# Tuning a minibinder against a Haloarcula Hsp20 protein

The target is an Hsp20/alpha crystallin family protein from Haloarcula, and the binder is a three-helix protein of 83 residues.

Target sequence, possibly a single domain: MDAQTERSPLHVSHTDHDDGWTVAVDLDSLQVSDDHVTVDIIGTEAIVAVDAPHLQTEFDIDLPAAGAVQTLRNGVLTLSQRS

Starting binder: SPNLSPEELAVLKERKRHLRQFIFNARYNLRQMKRVSPRSRRRAADLIDELQRVIIATSDLAVLDRARDAAVAAYERVVAENQ

Computed backbone of the complex, before any changes:
Amino acid sequence: MDAQTERSPLHVSHTDHDDGWTVAVDLDSLQVSDDHVTVDIIGTEAIVAVDAPHLQTEFDIDLPAAGAVQTLRNGVLTLSQRS
Amino acid sequence: SPNLSPEELAVLKERKRHLRQFIFNARYNLRQMKRVSPRSRRRAADLIDELQRVIIATSDLAVLDRARDAAVAAYERVVAENQ
């Protein structure tokens, strides 16, 4: 199964800070407008739904903790927790 | 959804997943329909857009279900008109 369940091409990075954390999701490889992306934070997961003419899909992003704040700009989704 | 149990979160996630699937399918199908009045199409599209906004705004299943019922009813009328 491993050869058929390759990870999504979605690049996700995690950064720890003294006062919290940041998860950055680079959506640029999907070639979609920010207007095609909807983000819903449920507990400790972010559900990233993409609904574009060429791509209809979802990604579940695990977060270190609940209570993230989201910003989507220029194809980069930033999920972070305030200190 | 600050105080939902793990079981309640699972139910919420599954409900929202089904609603997003309805939205994707309904929007695609609306674009393919040719025998629907502009008014009926607009009403269905508006209620589907409202459902999408409700999905990311609430953890209350009753609120979700009310928005679903309105969107589904409007969509089913459009489907019937397109026959």

The site lies mostly on target strands that mix acidic and hydrophobic side chains. On binder helix 1, Lys13, Lys16, Arg20 and Arg27 form salt bridges with target Glu45, Asp40, Glu58 and Asp51, respectively. Binder Phe24 rests against target Asp51, and Ile56 on helix 2 meets target Asp40.

All structures and binding outcomes here are computed, not measured.

## Design 1: Phe24→Ile + Ala45→Arg + Ile55→Leu

Binder Phe24 lies against target Asp51. On helix 2, Ile55 grazes target Asp40 and Ala45 has no lasting contact. What happens when all three change?

Result: The swaps are expected to reduce affinity. Ile24 still meets target Asp51, but binder Ile56 leaves target Asp40. The smaller side chain at 24 or the helix 2 changes may alter how the binder sits.

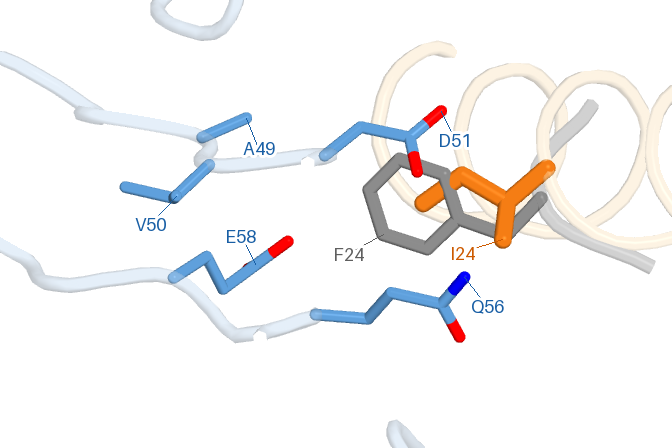
Phe24→Ile, with the old side chain gray, the new one orange, and target residues including Asp51 and Gln56 blue. In every panel, a dashed line is a polar contact in that particular model; the description keeps to bonds found in a majority of the models.

## Design 2: Arg17→Gln + Phe24→Ala + Ile56→Val

Binder Arg17 brushes target Glu58, while Phe24 and Ile56 rest on target Asp51 and Asp40. How do three smaller side chains fare?

Result: They are expected to reduce affinity sharply, so the starting design stays. No reliable binding position emerges. Losing the aromatic ring is a plausible cause, though it is not isolated.

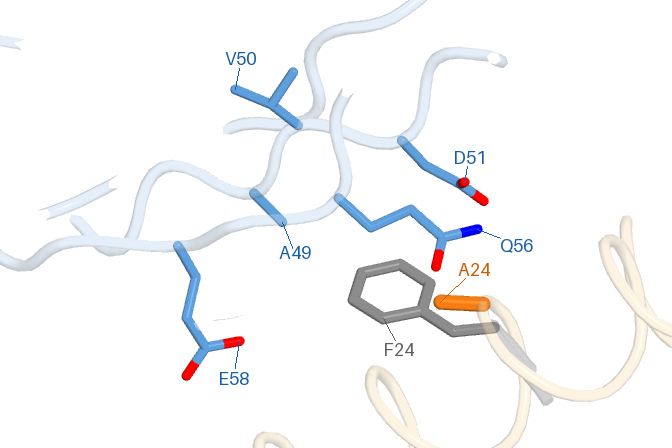
Phe24→Ala near target Asp51, Gln56 and Glu58.

## Design 3: Ile56→Val + Leu61→Ile

Binder Ile56 sits against target Asp40, and Leu61 on helix 3 lies outside the interface. What comes of two conservative hydrophobic swaps?

Result: The pair is expected to enhance affinity, giving the best design so far. Val56 keeps the contact with target Asp40, and Ile61 makes none. Valine may fit more easily, or Ile61 may adjust the binder's own packing.

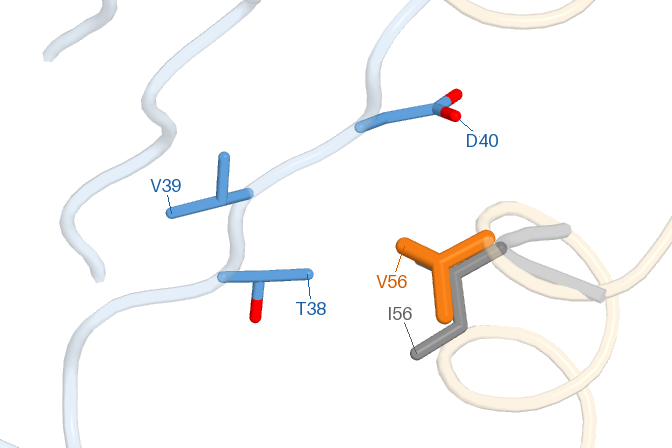
Ile56→Val beside target Thr38, Val39 and Asp40.

## Design 4: Arg43→Met + Gln52→Glu + Asp69→Glu

On binder helix 2, Gln52 touches and hydrogen-bonds to target Thr38. Binder Arg43 and Asp69 have no lasting target contact. How does a more negative binder fare at an acidic site?

Result: This design is expected to enhance affinity, and all three swaps are carried forward. Glu52 stays against target Thr38 without the hydrogen bond, and sits near the like charge of target Asp51. These contacts do not explain the gain.

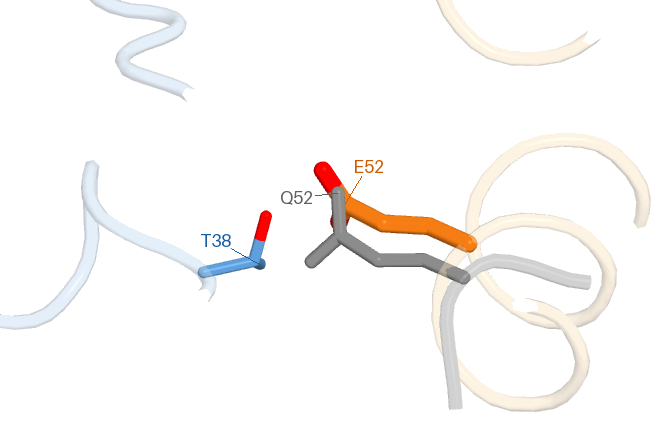
Gln52→Glu next to target Thr38.

## Design 5: Pro2→Asn + Leu9→Gln

Binder Pro2 lies in a loop off the interface, and Leu9 on helix 1 skims target Ile42 and Gly43. What if both become polar?

Result: The change is expected to reduce affinity. Gln9 meets target Ile42, but binder Phe24 loses contacts it has in the best design so far: a backbone hydrogen bond to target Gln56 and packing against Thr57. Those losses may outweigh the gain.

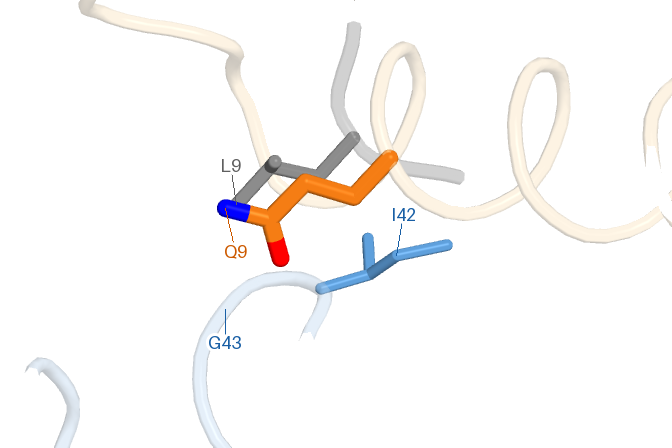
Leu9→Gln beside target Ile42 and Gly43.

## Design 6: Leu19→Gln + Ile55→Leu + Leu64→Met

Binder Leu19 on helix 1 and Leu64 on helix 3 make no lasting target contact, and Ile55 only grazes target Asp40. What does changing them do?

Result: Together they are expected to reduce affinity greatly. Binder Lys16 and Phe24 gain contacts with target Ile42 and Val50, but Lys13 leaves target Ile42 and Val56 leaves target Asp40. Altered packing within the binder may be reaching the interface.

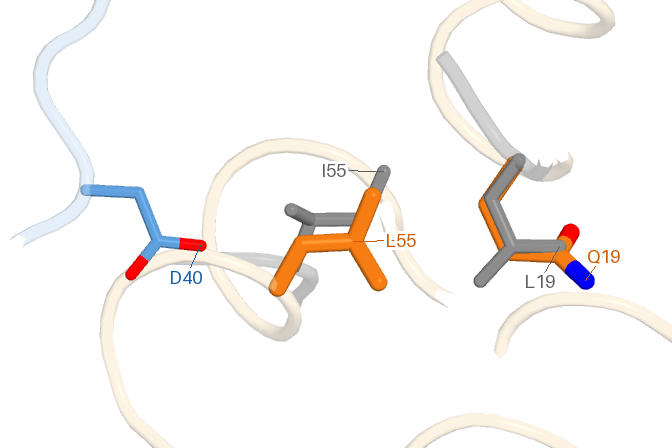
Ile55→Leu + Leu19→Gln, shown with target Asp40.

## Design 7: Arg39→Glu + Ile55→Leu + Arg68→Phe

Binder Arg39 and Arg68 lie off the interface, and Ile55 is at its edge by target Asp40. What follows when an acid, a leucine and an aromatic ring come in?

Result: The combination is expected to reduce affinity markedly. The binder shifts, picking up contacts with target Asp40, Ile47 and Ala49. Binder Lys13 loses target Ile42, and Phe24 loses target Gln56 and Thr57, which suggests a poorer fit.

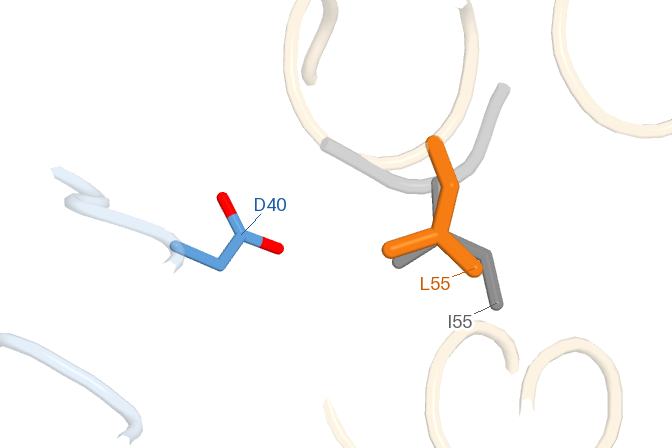
Ile55→Leu near target Asp40.

## Design 8: Phe24→Ile + Val56→Asp

Binder Phe24 covers target Asp51, Gln56 and Thr57, while Val56 rests on target Asp40. What if the ring goes and the valine becomes an acid?

Result: This is expected to reduce affinity severely, and the binder can no longer be placed with confidence. Asp56 would probably repel target Asp40, while Ile24 offers less surface than the ring.

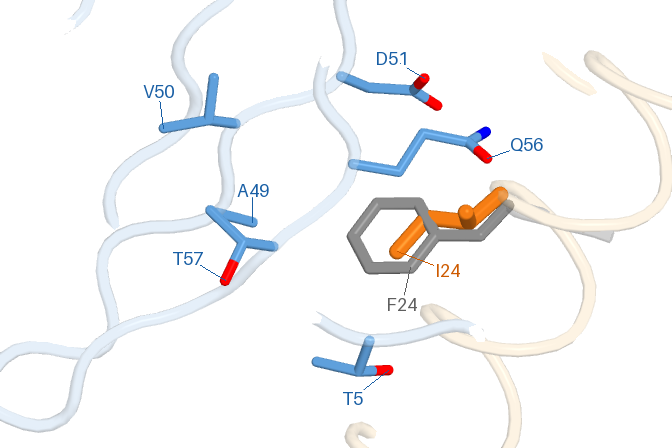
Phe24→Ile laid onto the earlier design's pose, near target Asp51, Gln56 and Thr57.

## Design 9: Leu9→Gln + Ile55→Leu + Ser59→Thr

Binder Leu9 lightly touches target Ile42 and Gly43, Ile55 brushes target Asp40, and Ser59 sits in a loop without a target partner. How do these peripheral swaps play out?

Result: They are expected to reduce affinity substantially. Gln9 meets target Ile42 and binder Lys13 gains target Ile47, so the contacts leave the drop unexplained.

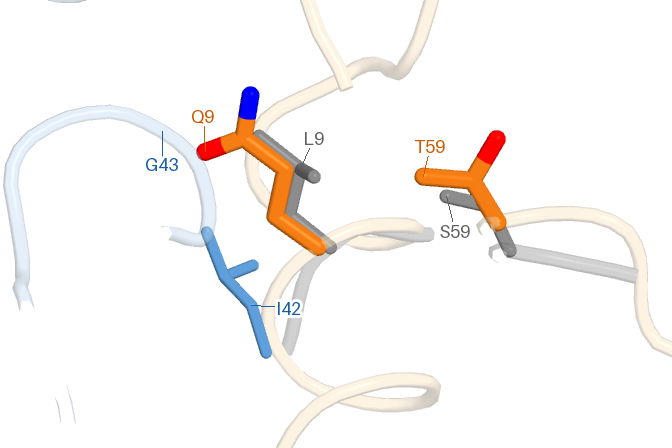
Leu9→Gln + Ser59→Thr, shown with target Ile42 and Gly43.

## Design 10: Arg39→Glu + Val56→Ile + Ile61→Leu

Of these binder residues, only Val56 steadily touches the target, at Asp40. What happens when design 3 is undone and the charge at 39 is reversed?

Result: The set is expected to reduce affinity. Ile56 still meets target Asp40, but binder Phe24 loses target Gln56 and Thr57. This fits a preference for Val56 with Ile61, although Glu39 may contribute.

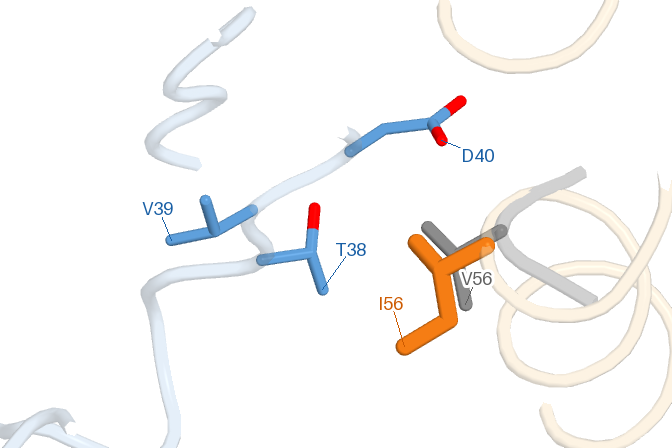
Val56→Ile beside target Thr38, Val39 and Asp40.

## Design 11: Lys13→Tyr + Arg20→Tyr + Glu52→Asn

Binder Lys13 lies on target Ile42 and pairs with Glu45 and Asp60. Binder Arg20 lies on target Ile47 and pairs with Glu58, and binder Glu52 touches target Thr38. How do neutral replacements compare?

Result: They are expected to reduce affinity steeply, with no dependable binding arrangement. Tyrosine cannot reproduce the salt bridges, which probably accounts for part of the loss.

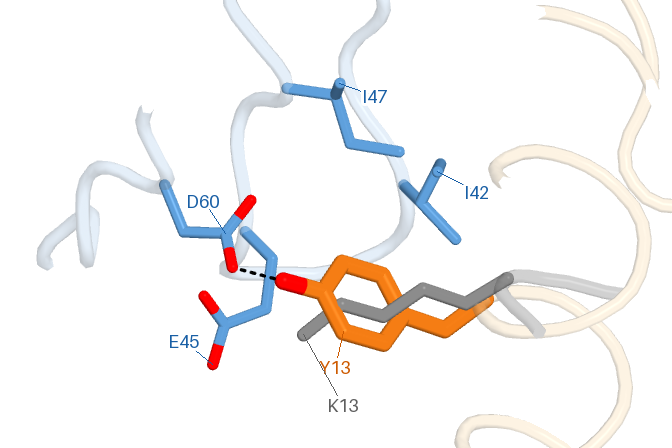
Lys13→Tyr among target Ile42, Glu45, Ile47 and Asp60.

## Design 12: Arg20→Lys + Phe24→Arg + Arg31→Glu

Along binder helix 1, Arg20 pairs with target Glu58, Phe24 covers target Asp51, Gln56 and Thr57, and Arg31 skims target Ala52, Pro53 and Gln56. What does rearranging the charges do?

Result: It is expected to reduce affinity greatly, and the binder's position becomes uncertain. Position 24 may need a ring more than a charge, though the shorter Lys20 or acidic Glu31 could also be responsible.

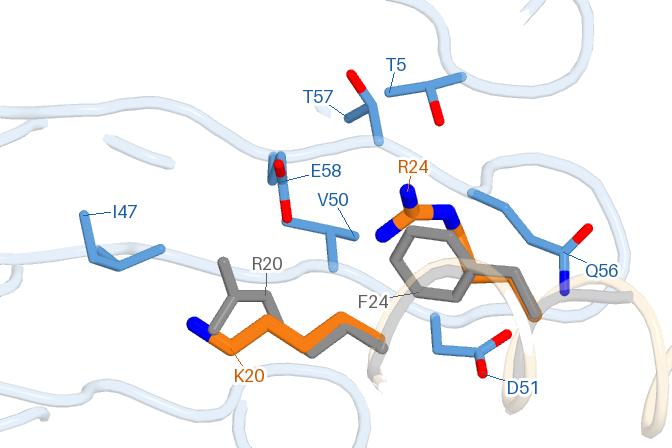
Phe24→Arg + Arg20→Lys laid onto the earlier design's pose, near target Asp51, Gln56 and Glu58.

## Design 13: Leu19→Gln + Ile55→Leu + Val78→Leu

Binder Ile55 grazes target Asp40, while Leu19 and Val78, on helix 3, have no lasting target contact. How do two swaps from design 6 behave with a different partner?

Result: The trio is expected to enhance affinity and becomes the best design so far. The swapped residues gain no contacts. Binder Arg20 trades its salt bridge for packing against target Ala49 and Glu58, and binder Phe24 also reaches Glu58.

Designs 6 and 13 differ only at binder positions 64 and 78. Helix 3 therefore seems to influence the interface indirectly, perhaps through how the helices pack.

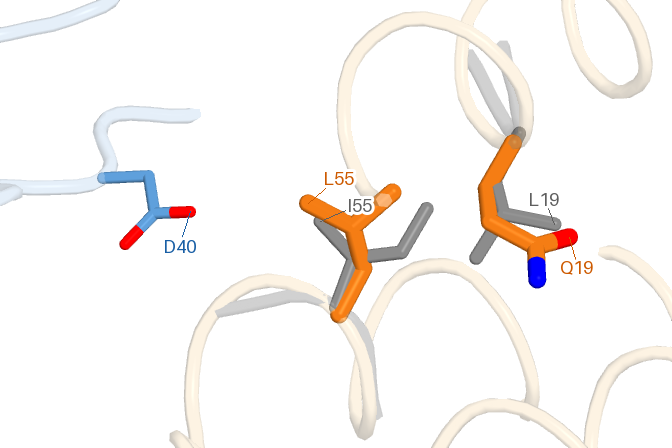
Ile55→Leu + Leu19→Gln, shown with target Asp40.

## Design 14: Lys13→His + Arg20→Trp + Val56→Ile

Binder Lys13 bridges target Glu45 and Asp60, Arg20 lies against target Ala49 and Glu58, and Val56 touches target Thr38 and Asp40. What do two rings and an extra carbon bring?

Result: These swaps are expected to reduce affinity sharply, leaving no trustworthy placement. Histidine is shorter than lysine and mostly neutral, so it probably pairs poorly with the acids. Tryptophan may also be too bulky.

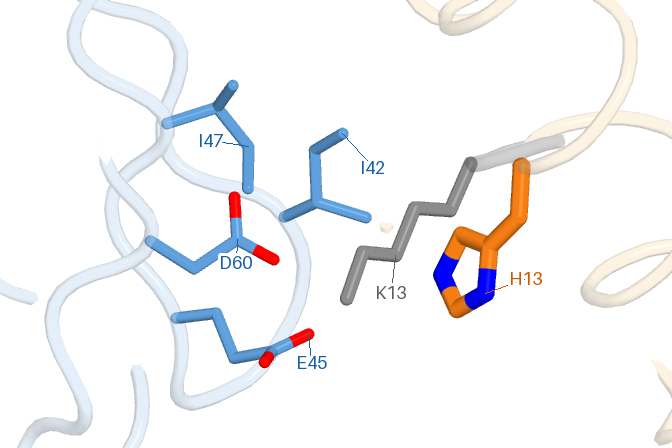
Lys13→His laid onto the earlier design's pose, near target Ile42, Glu45 and Asp60.

## Design 15: Phe24→Arg + Arg31→Met + Val56→Leu

Binder Phe24 spans target Asp51 and Gln56 through Glu58. Binder Arg31 skims the region around target Pro53, and Val56 meets target Thr38 and Asp40. How does arginine at 24 fare in this company?

Result: The design is expected to reduce affinity greatly. The binder shifts, and Arg24 forms a salt bridge with target Asp51 while binder Arg27 loses its own. Leu56 keeps the valine's contacts, Met31 has none, and Lys13 leaves target Ile42. The new bridge may merely replace an old one, at the cost of the ring's packing.

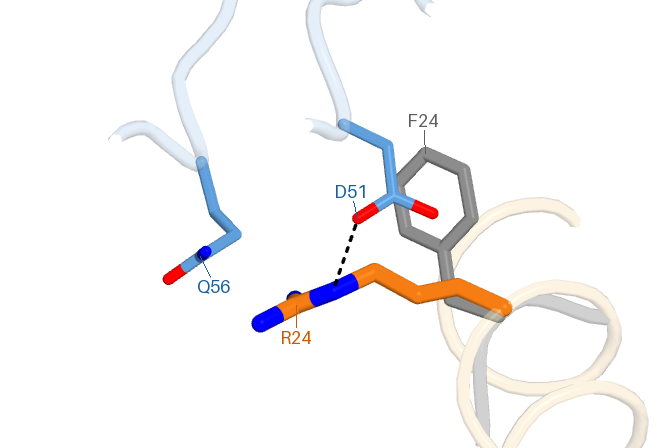
Phe24→Arg near target Asp51 and Gln56, with the old binder laid onto the new pose.

## Design 16: Leu9→Gln + Arg20→Tyr + Arg31→Tyr

Binder Arg20 rests on target Ala49 and Glu58, while Leu9 and Arg31 lightly touch the site near target Ile42 and Pro53, respectively. What if the leucine turns polar and both arginines turn aromatic?

Result: Doing so is expected to reduce affinity severely, and no clear binding mode is found. Removing positive charges that face an acidic surface is a likely contributor.

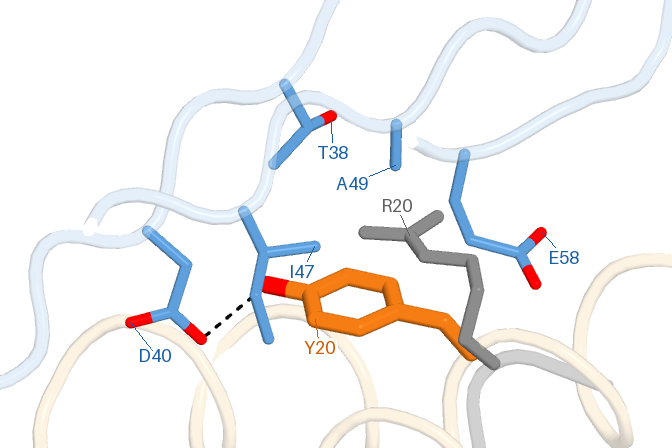
Arg20→Tyr near target Ile47, Ala49 and Glu58.

## Design 17: Arg17→Lys + Ile23→Met + Arg31→Lys

On binder helix 1, Arg17 brushes target Glu58 and Asp60, Ile23 grazes target Asp51, and Arg31 skims target Ala52, Pro53 and Gln56. What comes of swaps that preserve every charge?

Result: They are expected to reduce affinity markedly. Lys17 touches target Glu58 and pairs with Asp60, and binder Arg20 regains its salt bridge. However, Met23 and Lys31 have no lasting contact, and binder Glu52 leaves target Thr38. The contacts do not readily explain so large a drop.

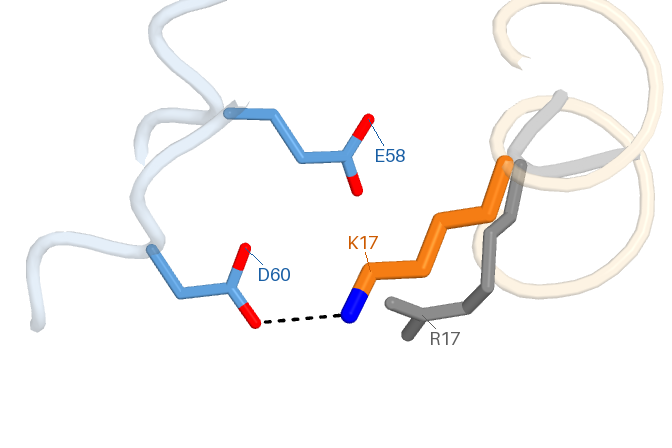
Arg17→Lys beside target Glu58 and Asp60.

## What this target wants from a binder

Design 13 is the best overall, with a confidently modelled interface. Its accumulated swaps are expected to enhance affinity greatly over the start: Leu19→Gln + Arg43→Met + Gln52→Glu + Ile55→Leu + Ile56→Val + Leu61→Ile + Asp69→Glu + Val78→Leu.

Final binder: SPNLSPEELAVLKERKRHQRQFIFNARYNLRQMKRVSPRSRRMAADLIDELERVLVATSDIAVLDRAREAAVAAYERLVAENQ

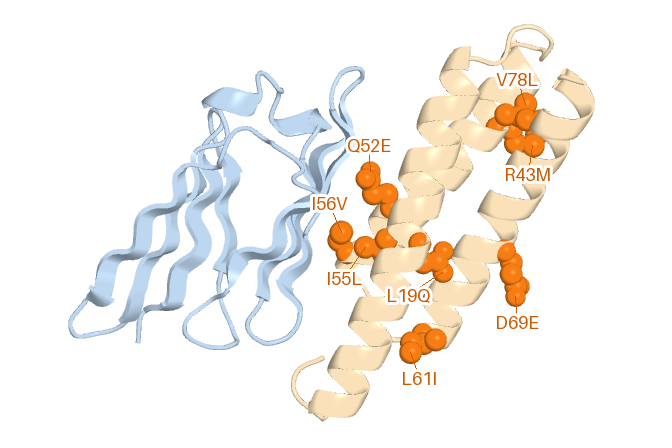
The final complex, with the target pale blue, the binder pale orange, and side chains that differ from the start as orange spheres.

The predictions favor long, positive side chains along binder helix 1. Lys13 pairs with target Glu45 and Asp60, Lys16 with target Asp40, and Arg27 with target Asp51. Side-chain packing appears useful too, since Lys13 lies on target Ile42 and Arg20 on target Ala49 and Glu58. At binder position 24 they favor phenylalanine, which covers target Asp51 and Gln56 through Glu58 and has a backbone hydrogen bond to Gln56.

On helix 2, they favor a small hydrophobic Val56 against target Thr38 and Asp40. Binder Glu52 hydrogen-bonds to target Thr38 and is tolerated near target Asp51.

The predictions disfavor designs with rings at binder positions 13 or 20, a replacement for Phe24 or Arg31, or an acidic or larger residue at 56. Because the swaps come in groups, these are patterns and not isolated effects. New salt bridges do not guarantee higher predicted affinity, and residues away from the interface can change the outcome considerably.